Biochemist: A leucine on one of the target's strands sits in the middle of this site, with charged residues on either side. The target is a UBX domain-containing protein from Actinomycetes, possibly just one domain of it, and the binder is a 79-residue minibinder.

Target sequence: MTAGEHTSTTVTEIDLIEVDETVGHDERERRRARSYTVEVRTPAGFEALFRVHPDELVEKLATQAERHFVNKGELAPGNYRLELLKDGTTVPLTPSATLRDSGVTAGAVCALVVADPQVDG

Starting binder: SEGEVDGDEGAADIDLLDDEEFEEELNFIIRRLLEAGPRLSVLSEATLRRMARRAARRSPALYRRFRRALAIRRAKRAQ

Computed backbone of the complex, before any changes:
């Protein structure tokens, strides 16, 4: 009598197997998971999601994001810095600060902006 | 080209999030998948698979929302 109609299996390309057993014996340890997802945008409006750790430096994310967009042809090589987008405004981030200290938390949206005109680019 | 933007251990870390952190992450990603155009670079396949697996264990409705968002984005990219 169960409805069991179309199992939408056609959409289950991701193999969903009941093999996960990472039973949370210690929820506190799991709550200390360190990575999270943030978004970075280019001046032209291209967007990408990145998994980051709060102890990473802002400059590491900036470099990672620049490489990503440049490799895709979505950003010209250059000297970029990150700003955090918050409440309709932007906050410049210090390259040598950690993401945690900069307020870049889960779900944060940052922008790459031209840092300073380089004499030779 | 479906270049992956994360190729690190981020996939394993998905299993370490507590339920509240996981739902916040997943909801953020779902929102971005639905709102962004096809140009949004997605997380690696490994990370997405871990998220889907965990979502399914946590809530079938959450899993279906995630899968739908992924399918919508895939359809946009195929255009």
């Amino acid at each position: 009598m169960t409805a069991g109609e179309h199992t939408s299996t056609t959409v289950t390309e991701i193999d969903l197997i009941e093999v996960d057993e990472t039973v949370g014996h210690d929820e506190r340890e799991r709550r200390r998971a360190r990575s999270y997802t943030v978004e970075v945008r280019t001046p032209a409006g291209f967007e990408a999601l990145f998994r980051v750790h709060p102890d990473e430096l802002v400059e590491k994310l900036a470099t990672q994001a620049e490489r990503h967009f440049v490799n895709k042809g979505e950003l010209a090589p250059g000297n970029y810095r990150l700003e955090l987008l918050k409440d309709g405004t932007t906050v410049p981030l210090t390259p040598s600060a950690t993401l945690r200290d900069s307020g870049v938390t889960a779900g944060a949206v940052c922008a790459l902006v031209v840092a300073d005109p380089q004499v030779d680019g | 080209s479906e270049g992956e933007v994360d190729g690190d251990e981020g996939a394993a870390d998905i299993d370490l999030l507590d339920d509240e952190e996981f739902e916040e992450e997943l909801n953020f990603i779902i929102r971005r998948l639905l709102e962004a155009g096809p140009r949004l670079s997605v997380l690696s396949e490994a990370t997405l698979r871990r998220m889907a697996r965990r979502a399914a264990r946590r809530s079938p409705a959450l899993y279906r929302r995630f899968r739908r968002a992924l399918a919508i984005r895939r359809a946009k990219r195929a255009q």

How do they meet?

Structural biologist: Every structure and binding outcome here is predicted by a model rather than measured. That leucine is target L49, and binder I29, L40 and L43 gather around it. Binder S41 pairs its backbone with target E47 and L49. From the binder's second helix, E25 and R32 form salt bridges, while F28 rests against target T37 and G107.

Biochemist: The first step is I14L+R53Y, in the binder's first and third helices. What happens?

Structural biologist: It underperforms the starting design in silico. Binder I14 only grazes target R51, R53 has no steady partner, and the variant cannot be placed with confidence. Such sparse contacts don't explain the loss.

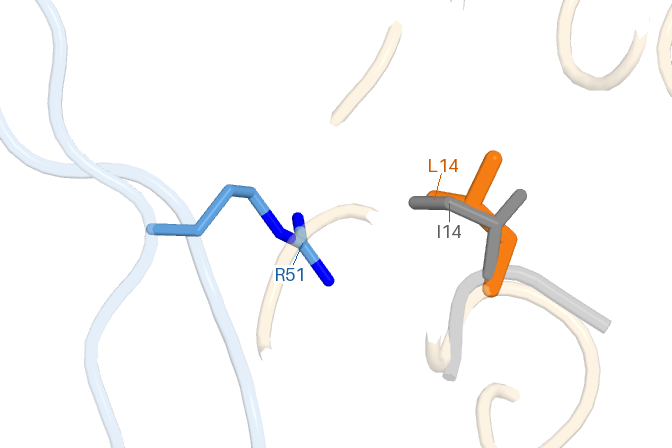
I14L overlaid on the earlier pose near target R51, with the old side chain gray, the new one orange and target residues blue. Throughout, dashed lines are the polar contacts of just the one model drawn; the description keeps to bonds found in a majority of the models.

Biochemist: What about L17A+L40K, both in loops?

Structural biologist: Predicted affinity is lower, and no reliable pose emerges. Binder L17 brushes target S35, whereas L40 lies across E47, A48 and L49. A charged lysine may suit that partly nonpolar patch poorly, though either mutation could be responsible.

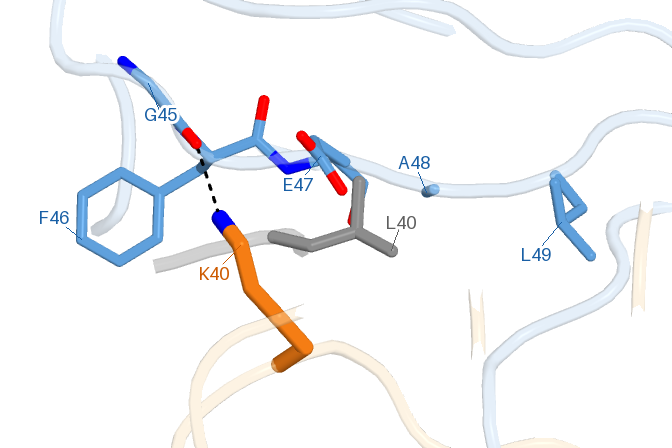
L40K beside target residues G45 through L49.

Biochemist: And D13G+Y63A, in the first and fourth helices?

Structural biologist: The pair is computed to be unfavorable, with an uncertain placement. Binder D13 hydrogen-bonds to target S35, while Y63 has no lasting target contact. Glycine removes the bonding side chain, and either mutation might loosen the fold.

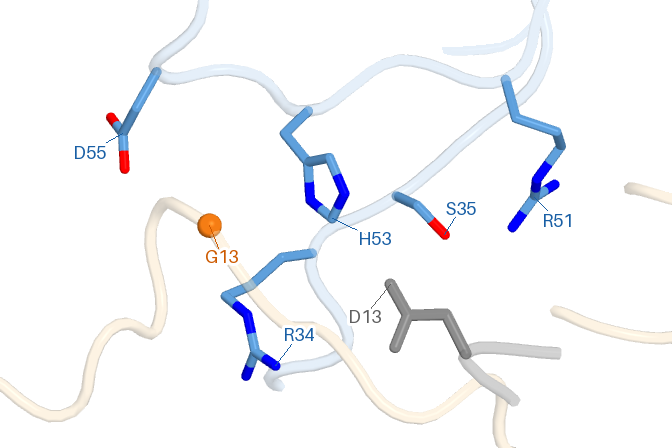
D13G overlaid on the earlier pose near target R34, S35 and H53.

Biochemist: How does A52I+Y63V fare, in the third and fourth helices?

Structural biologist: It underperforms in silico, so the starting design remains the incumbent. Neither original residue steadily touches the target, yet the variant has no trustworthy pose. The interface contacts offer no explanation.

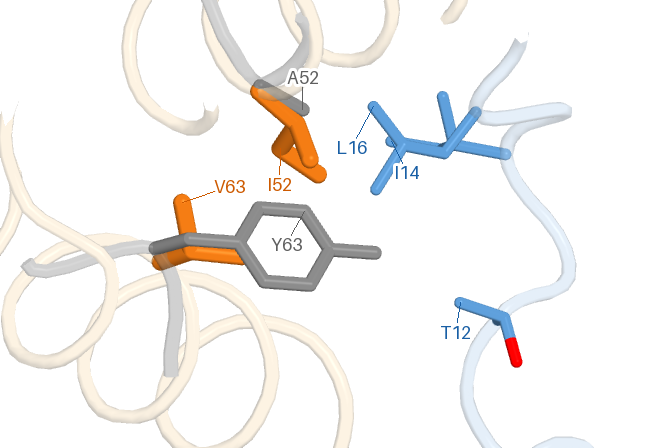
A52I+Y63V overlaid on the earlier pose, with target T12, I14 and L16.

Biochemist: What does L43F do, in the loop after the second helix?

Structural biologist: Predicted affinity is far higher, and this becomes the incumbent. Leucine touches target L49 and R51; phenylalanine keeps both and also reaches T37 and F50. Its broad, flat ring probably covers the neighboring strands more fully.

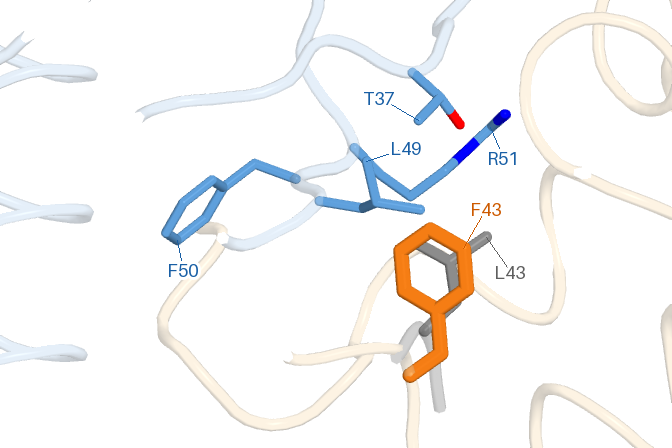
L43F with target T37, L49, F50 and R51.

Biochemist: And S41G, in the same loop?

Structural biologist: It underperforms by a wide margin in silico. Serine makes backbone hydrogen bonds with target E47 and L49, sits against A48 and bonds to K72. With glycine, the binder adopts a different pose, where this residue just skims target G107. Glycine can make the same backbone bonds, but may leave the loop too flexible to hold them.

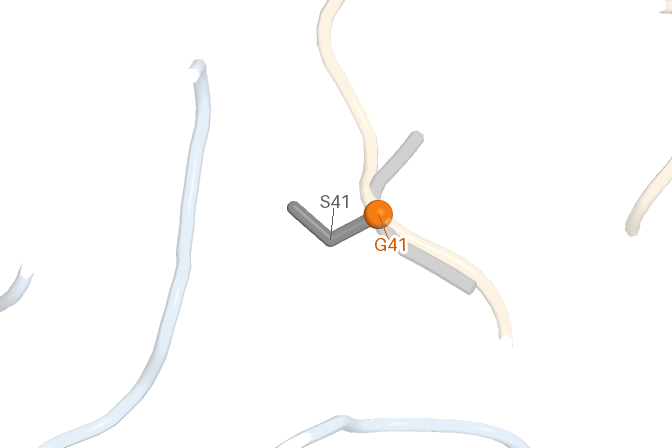
S41G, with the old binder overlaid on the new pose and no target residue near enough to draw.

Biochemist: Next is E25D+A36R, in the second helix and the following loop.

Structural biologist: That outperforms the incumbent in silico, and both mutations carry forward. The shorter aspartate keeps the hydrogen bonds to target T37 and the salt bridge to R51, though it no longer leans on Y36. Alanine hardly reaches target E47, whereas arginine forms a salt bridge with it, despite the positive target R41 nearby. Binder R32 gives up its own bridge to E47, and binder R39 gains a backbone bond there. The credit can't be assigned to either mutation alone.

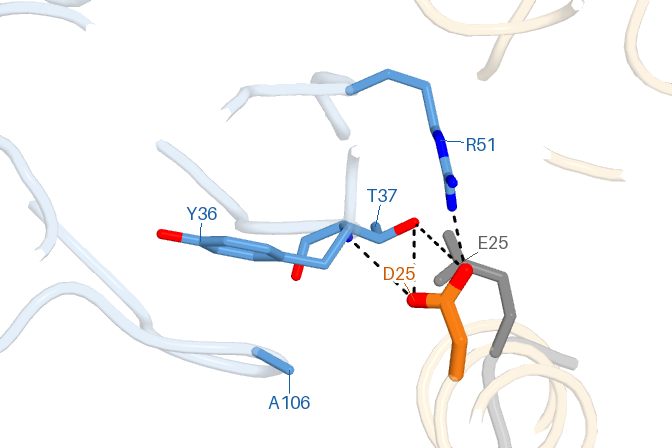
E25D with target Y36, T37 and R51.

Biochemist: What comes of I14V+L40Q?

Structural biologist: Computed affinity is much lower, with no dependable pose. Binder I14 is marginal against target R51, while L40 covers E47 through L49. As with lysine, I suspect the polar replacement for leucine, but again there is an accompanying mutation.

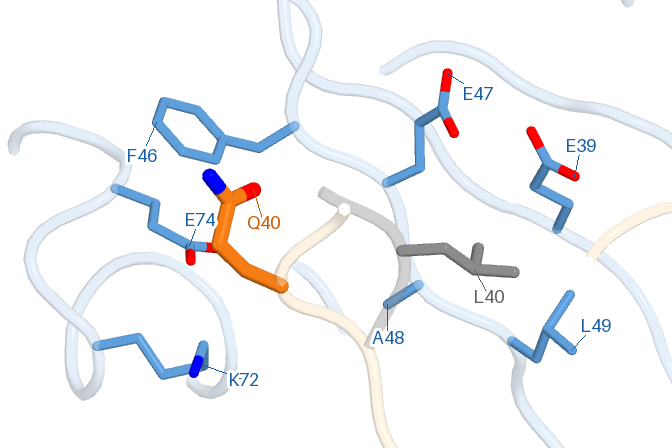
L40Q overlaid on the earlier pose near target E47, A48 and L49.

Biochemist: And F28V+R32L, both on the second helix?

Structural biologist: This step is computed to be strongly unfavorable. Phenylalanine spans target T37, V38 and G107, but valine retains only G107. Leucine cannot reproduce arginine's salt bridge to target E39, and it scarcely meets E39 or L49. The pose shifts and binder R36 picks up E39, apparently without making up for the losses.

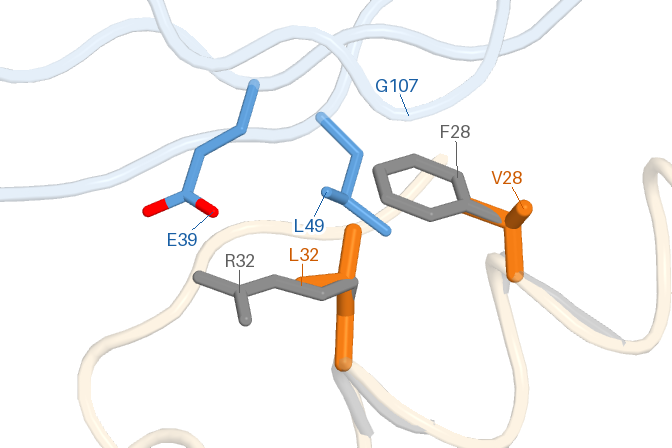
F28V+R32L near target E39, L49 and G107, with the old binder overlaid on the new pose.

Biochemist: What about D25L+L40W?

Structural biologist: It falls far below the incumbent in predicted affinity, and its placement is unresolved. Leucine lacks the carboxylate that binder D25 offers target T37 and R51. Tryptophan may be too bulky where L40 meets the target strand, although this pair can't establish that.

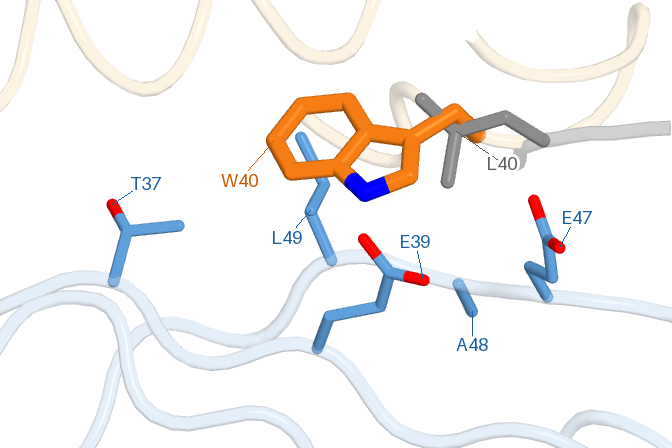
L40W overlaid on the earlier pose near target E47, A48 and L49.

Biochemist: How does I14F+F43P compare?

Structural biologist: It greatly underperforms in silico, without a convincing pose. Proline removes the ring covering target T37, L49, F50 and R51, and it constrains the loop's backbone. That seems the likelier cause, since binder I14 only brushes target R51, but added bulk there could matter too.

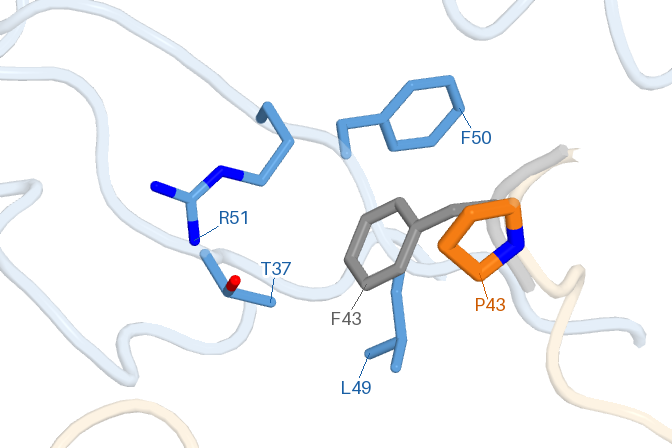
F43P overlaid on the earlier pose near target T37, L49, F50 and R51.

Biochemist: And R32Q alone?

Structural biologist: Predicted affinity is sharply lower. Glutamine still lies against target L49, but the salt bridge to E39 is gone. The pose shifts, binder R36 takes up E39, and binder V5 leaves target H68. This suggests that position 32 needs its positive charge, even with target R41 close by.

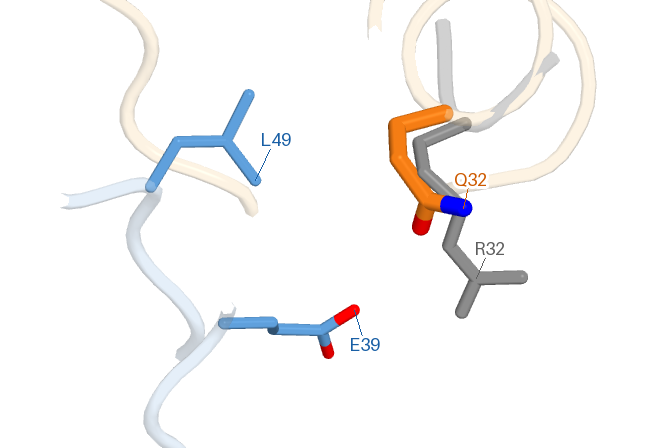
R32Q near target E39 and L49, with the old binder overlaid on the new pose.

Biochemist: What happens with E2L+D6S, near the binder's amino terminus?

Structural biologist: Together they are computed to be highly unfavorable, and the binder finds no clear position. Its E2 has no regular partner and D6 merely grazes target H68. Both mutations remove negative charge, but the contacts don't account for so large an effect.

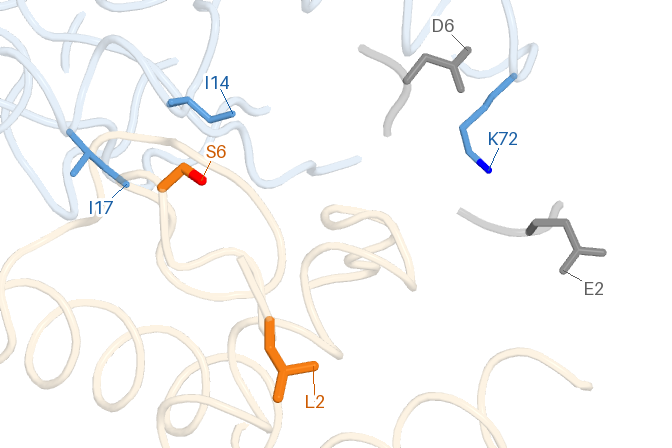
E2L+D6S overlaid on the earlier pose, with target I14, I17 and K72.

Biochemist: And D13Q, in the first helix?

Structural biologist: The incumbent far outperforms it in silico. Aspartate hydrogen-bonds to target H53 and the backbone of S35. Glutamine touches both residues but makes neither bond, and binder V5 loses target H68. A short carboxylate seems to fit this polar spot better than a longer amide.

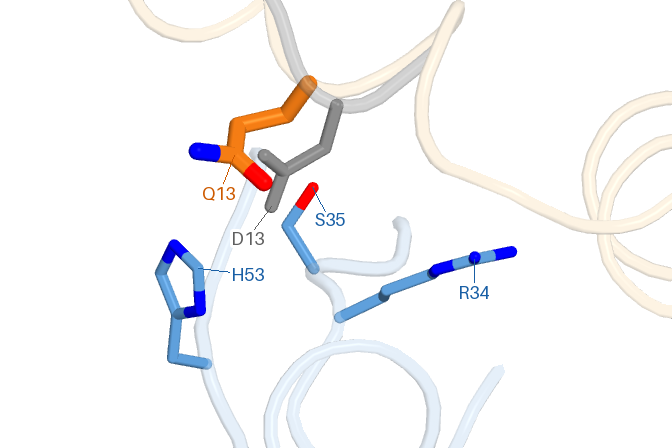
D13Q with target R34, S35 and H53.

Biochemist: What does D25L do by itself?

Structural biologist: Modelled affinity is much lower, so this mutation is damaging even without L40W. No reliable pose remains. Aspartate bonds to both the backbone and side chain of target T37 and pairs with R51, none of which a hydrocarbon side chain can do.

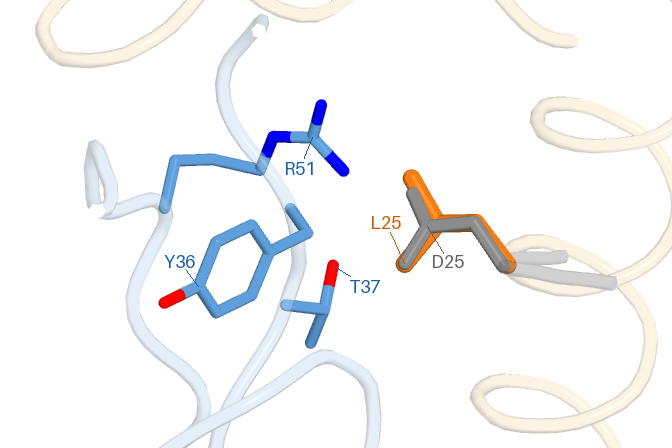
D25L overlaid on the earlier pose near target Y36, T37 and R51.

Biochemist: How about D13E+R32Q?

Structural biologist: It heavily underperforms in silico and cannot be confidently placed. Glutamate keeps binder D13's charge but might overreach target S35 and H53. However, R32Q already does badly alone, where it loses the bridge to target E39, so we learn little about glutamate.

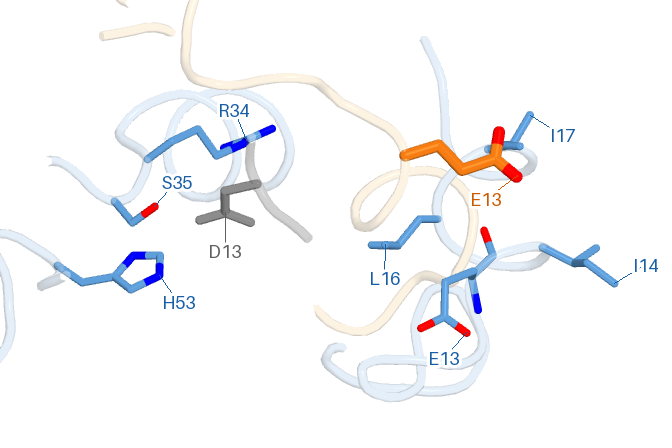
D13E overlaid on the earlier pose near target R34, S35 and H53.

Biochemist: And E21Q+F28M, along the second helix?

Structural biologist: Here predicted affinity is far lower, with the pose in doubt. Binder E21 has no steady contact in the incumbent, while F28 covers target T37, V38 and G107. Flexible methionine, like small valine, may be a poor substitute for the ring, though neither appears alone.

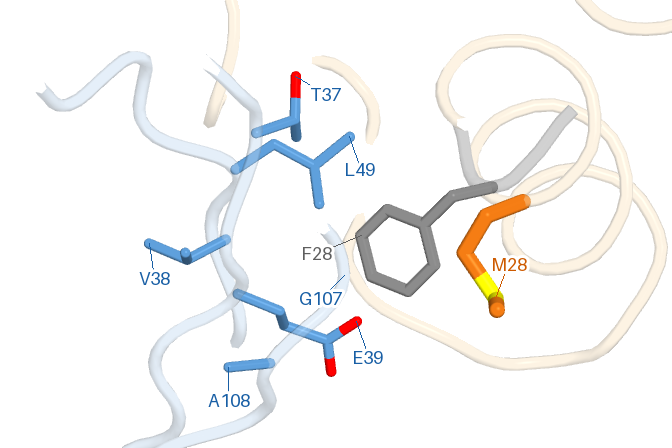
F28M overlaid on the earlier pose near target T37, V38 and G107.

Biochemist: What about L16D+R73Y, in the first and fourth helices?

Structural biologist: The pair is computed to be favorable and joins the incumbent. Neither position steadily contacts the target, before or after. Elsewhere, binder D25 settles against target Y36, while binder D13 and I29 lose their packing against S35 and L49, respectively. Those changes don't readily explain the gain; an effect on the binder's fold or overall charge is possible.

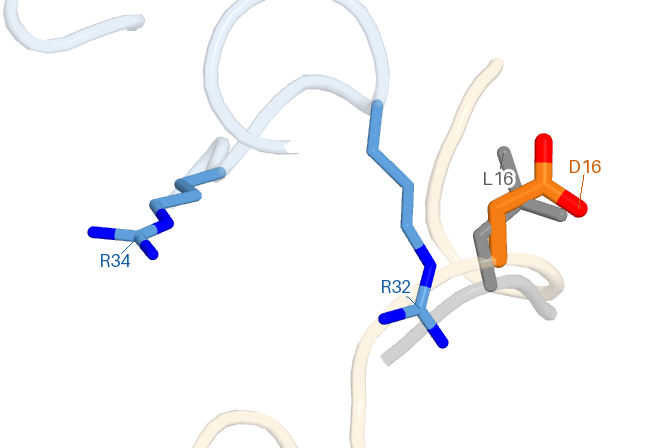
L16D with target R32 and R34.

Biochemist: And F43V, back in the loop?

Structural biologist: It underperforms severely in silico. Phenylalanine's contacts with target T37 and R51 disappear as the pose shifts. Valine touches F50 and H68 and makes a backbone bond to L49, while binder I14 moves against R51. The smaller side chain probably cannot span the strands as the ring does.

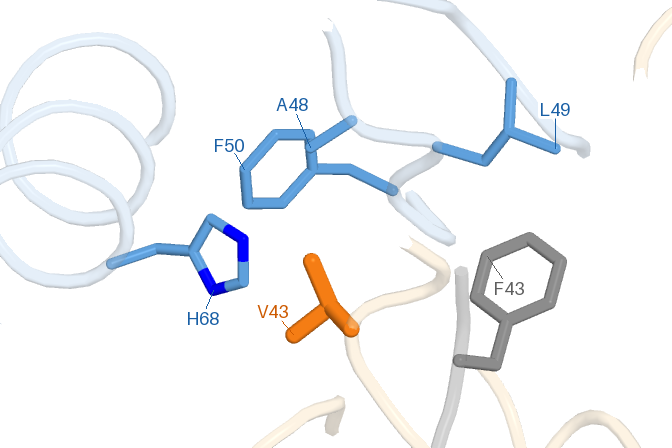
F43V near target L49, F50 and H68, with the old binder overlaid on the new pose.

Biochemist: Which design comes out best overall?

Structural biologist: The one carrying L16D+E25D+A36R+L43F+R73Y. Its predicted affinity is far higher than the starting design's, and its interface is modelled with confidence.

Final binder: SEGEVDGDEGAADIDDLDDEEFEEDLNFIIRRLLERGPRLSVFSEATLRRMARRAARRSPALYRRFRRALAIYRAKRAQ

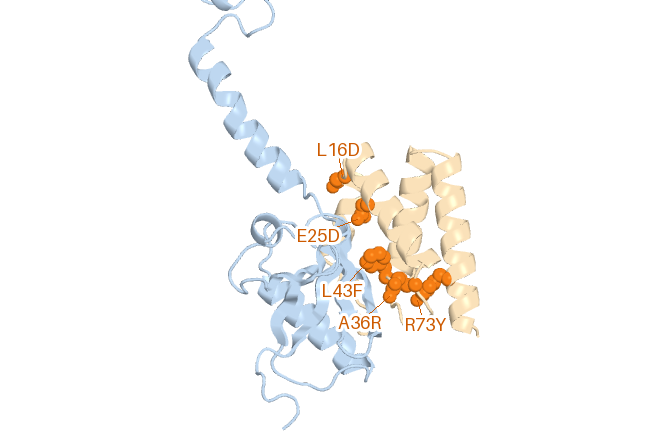
The whole final complex, with the target pale blue, the binder pale orange and side chains that differ from the start as orange spheres.

Biochemist: So what does this target want from a binder?

Structural biologist: The predictions favor a loop that pairs its backbone with the target strand from E47 to L49 and covers the adjoining surface with nonpolar side chains. Binder R39 and S41 supply the pairing, and L40 and F43 the cover. The aromatic ring at 43 has the clearest support, outperforming both leucine and valine in silico. Binder F28 extends the cover over target T37, V38 and G107, though the case for it and for L40 rests on paired mutations.

Around that center, they favor well-placed charges: a binder acid at 25 for target T37 and R51, aspartate at 13 for the region around target S35, and arginine at 32 for target E39. Arginine at binder 36 complements target E47, with its benefit seen only alongside E25D.

They argue against glycine at binder 41, a smaller side chain at 43, leucine in place of the acid at 25, and neutral glutamine at 13 or 32. More tentatively, they discourage polar or very bulky residues at 40 and losing the ring at 28. Positions with little target contact also deserve care, since mutations there move predicted affinity in both directions.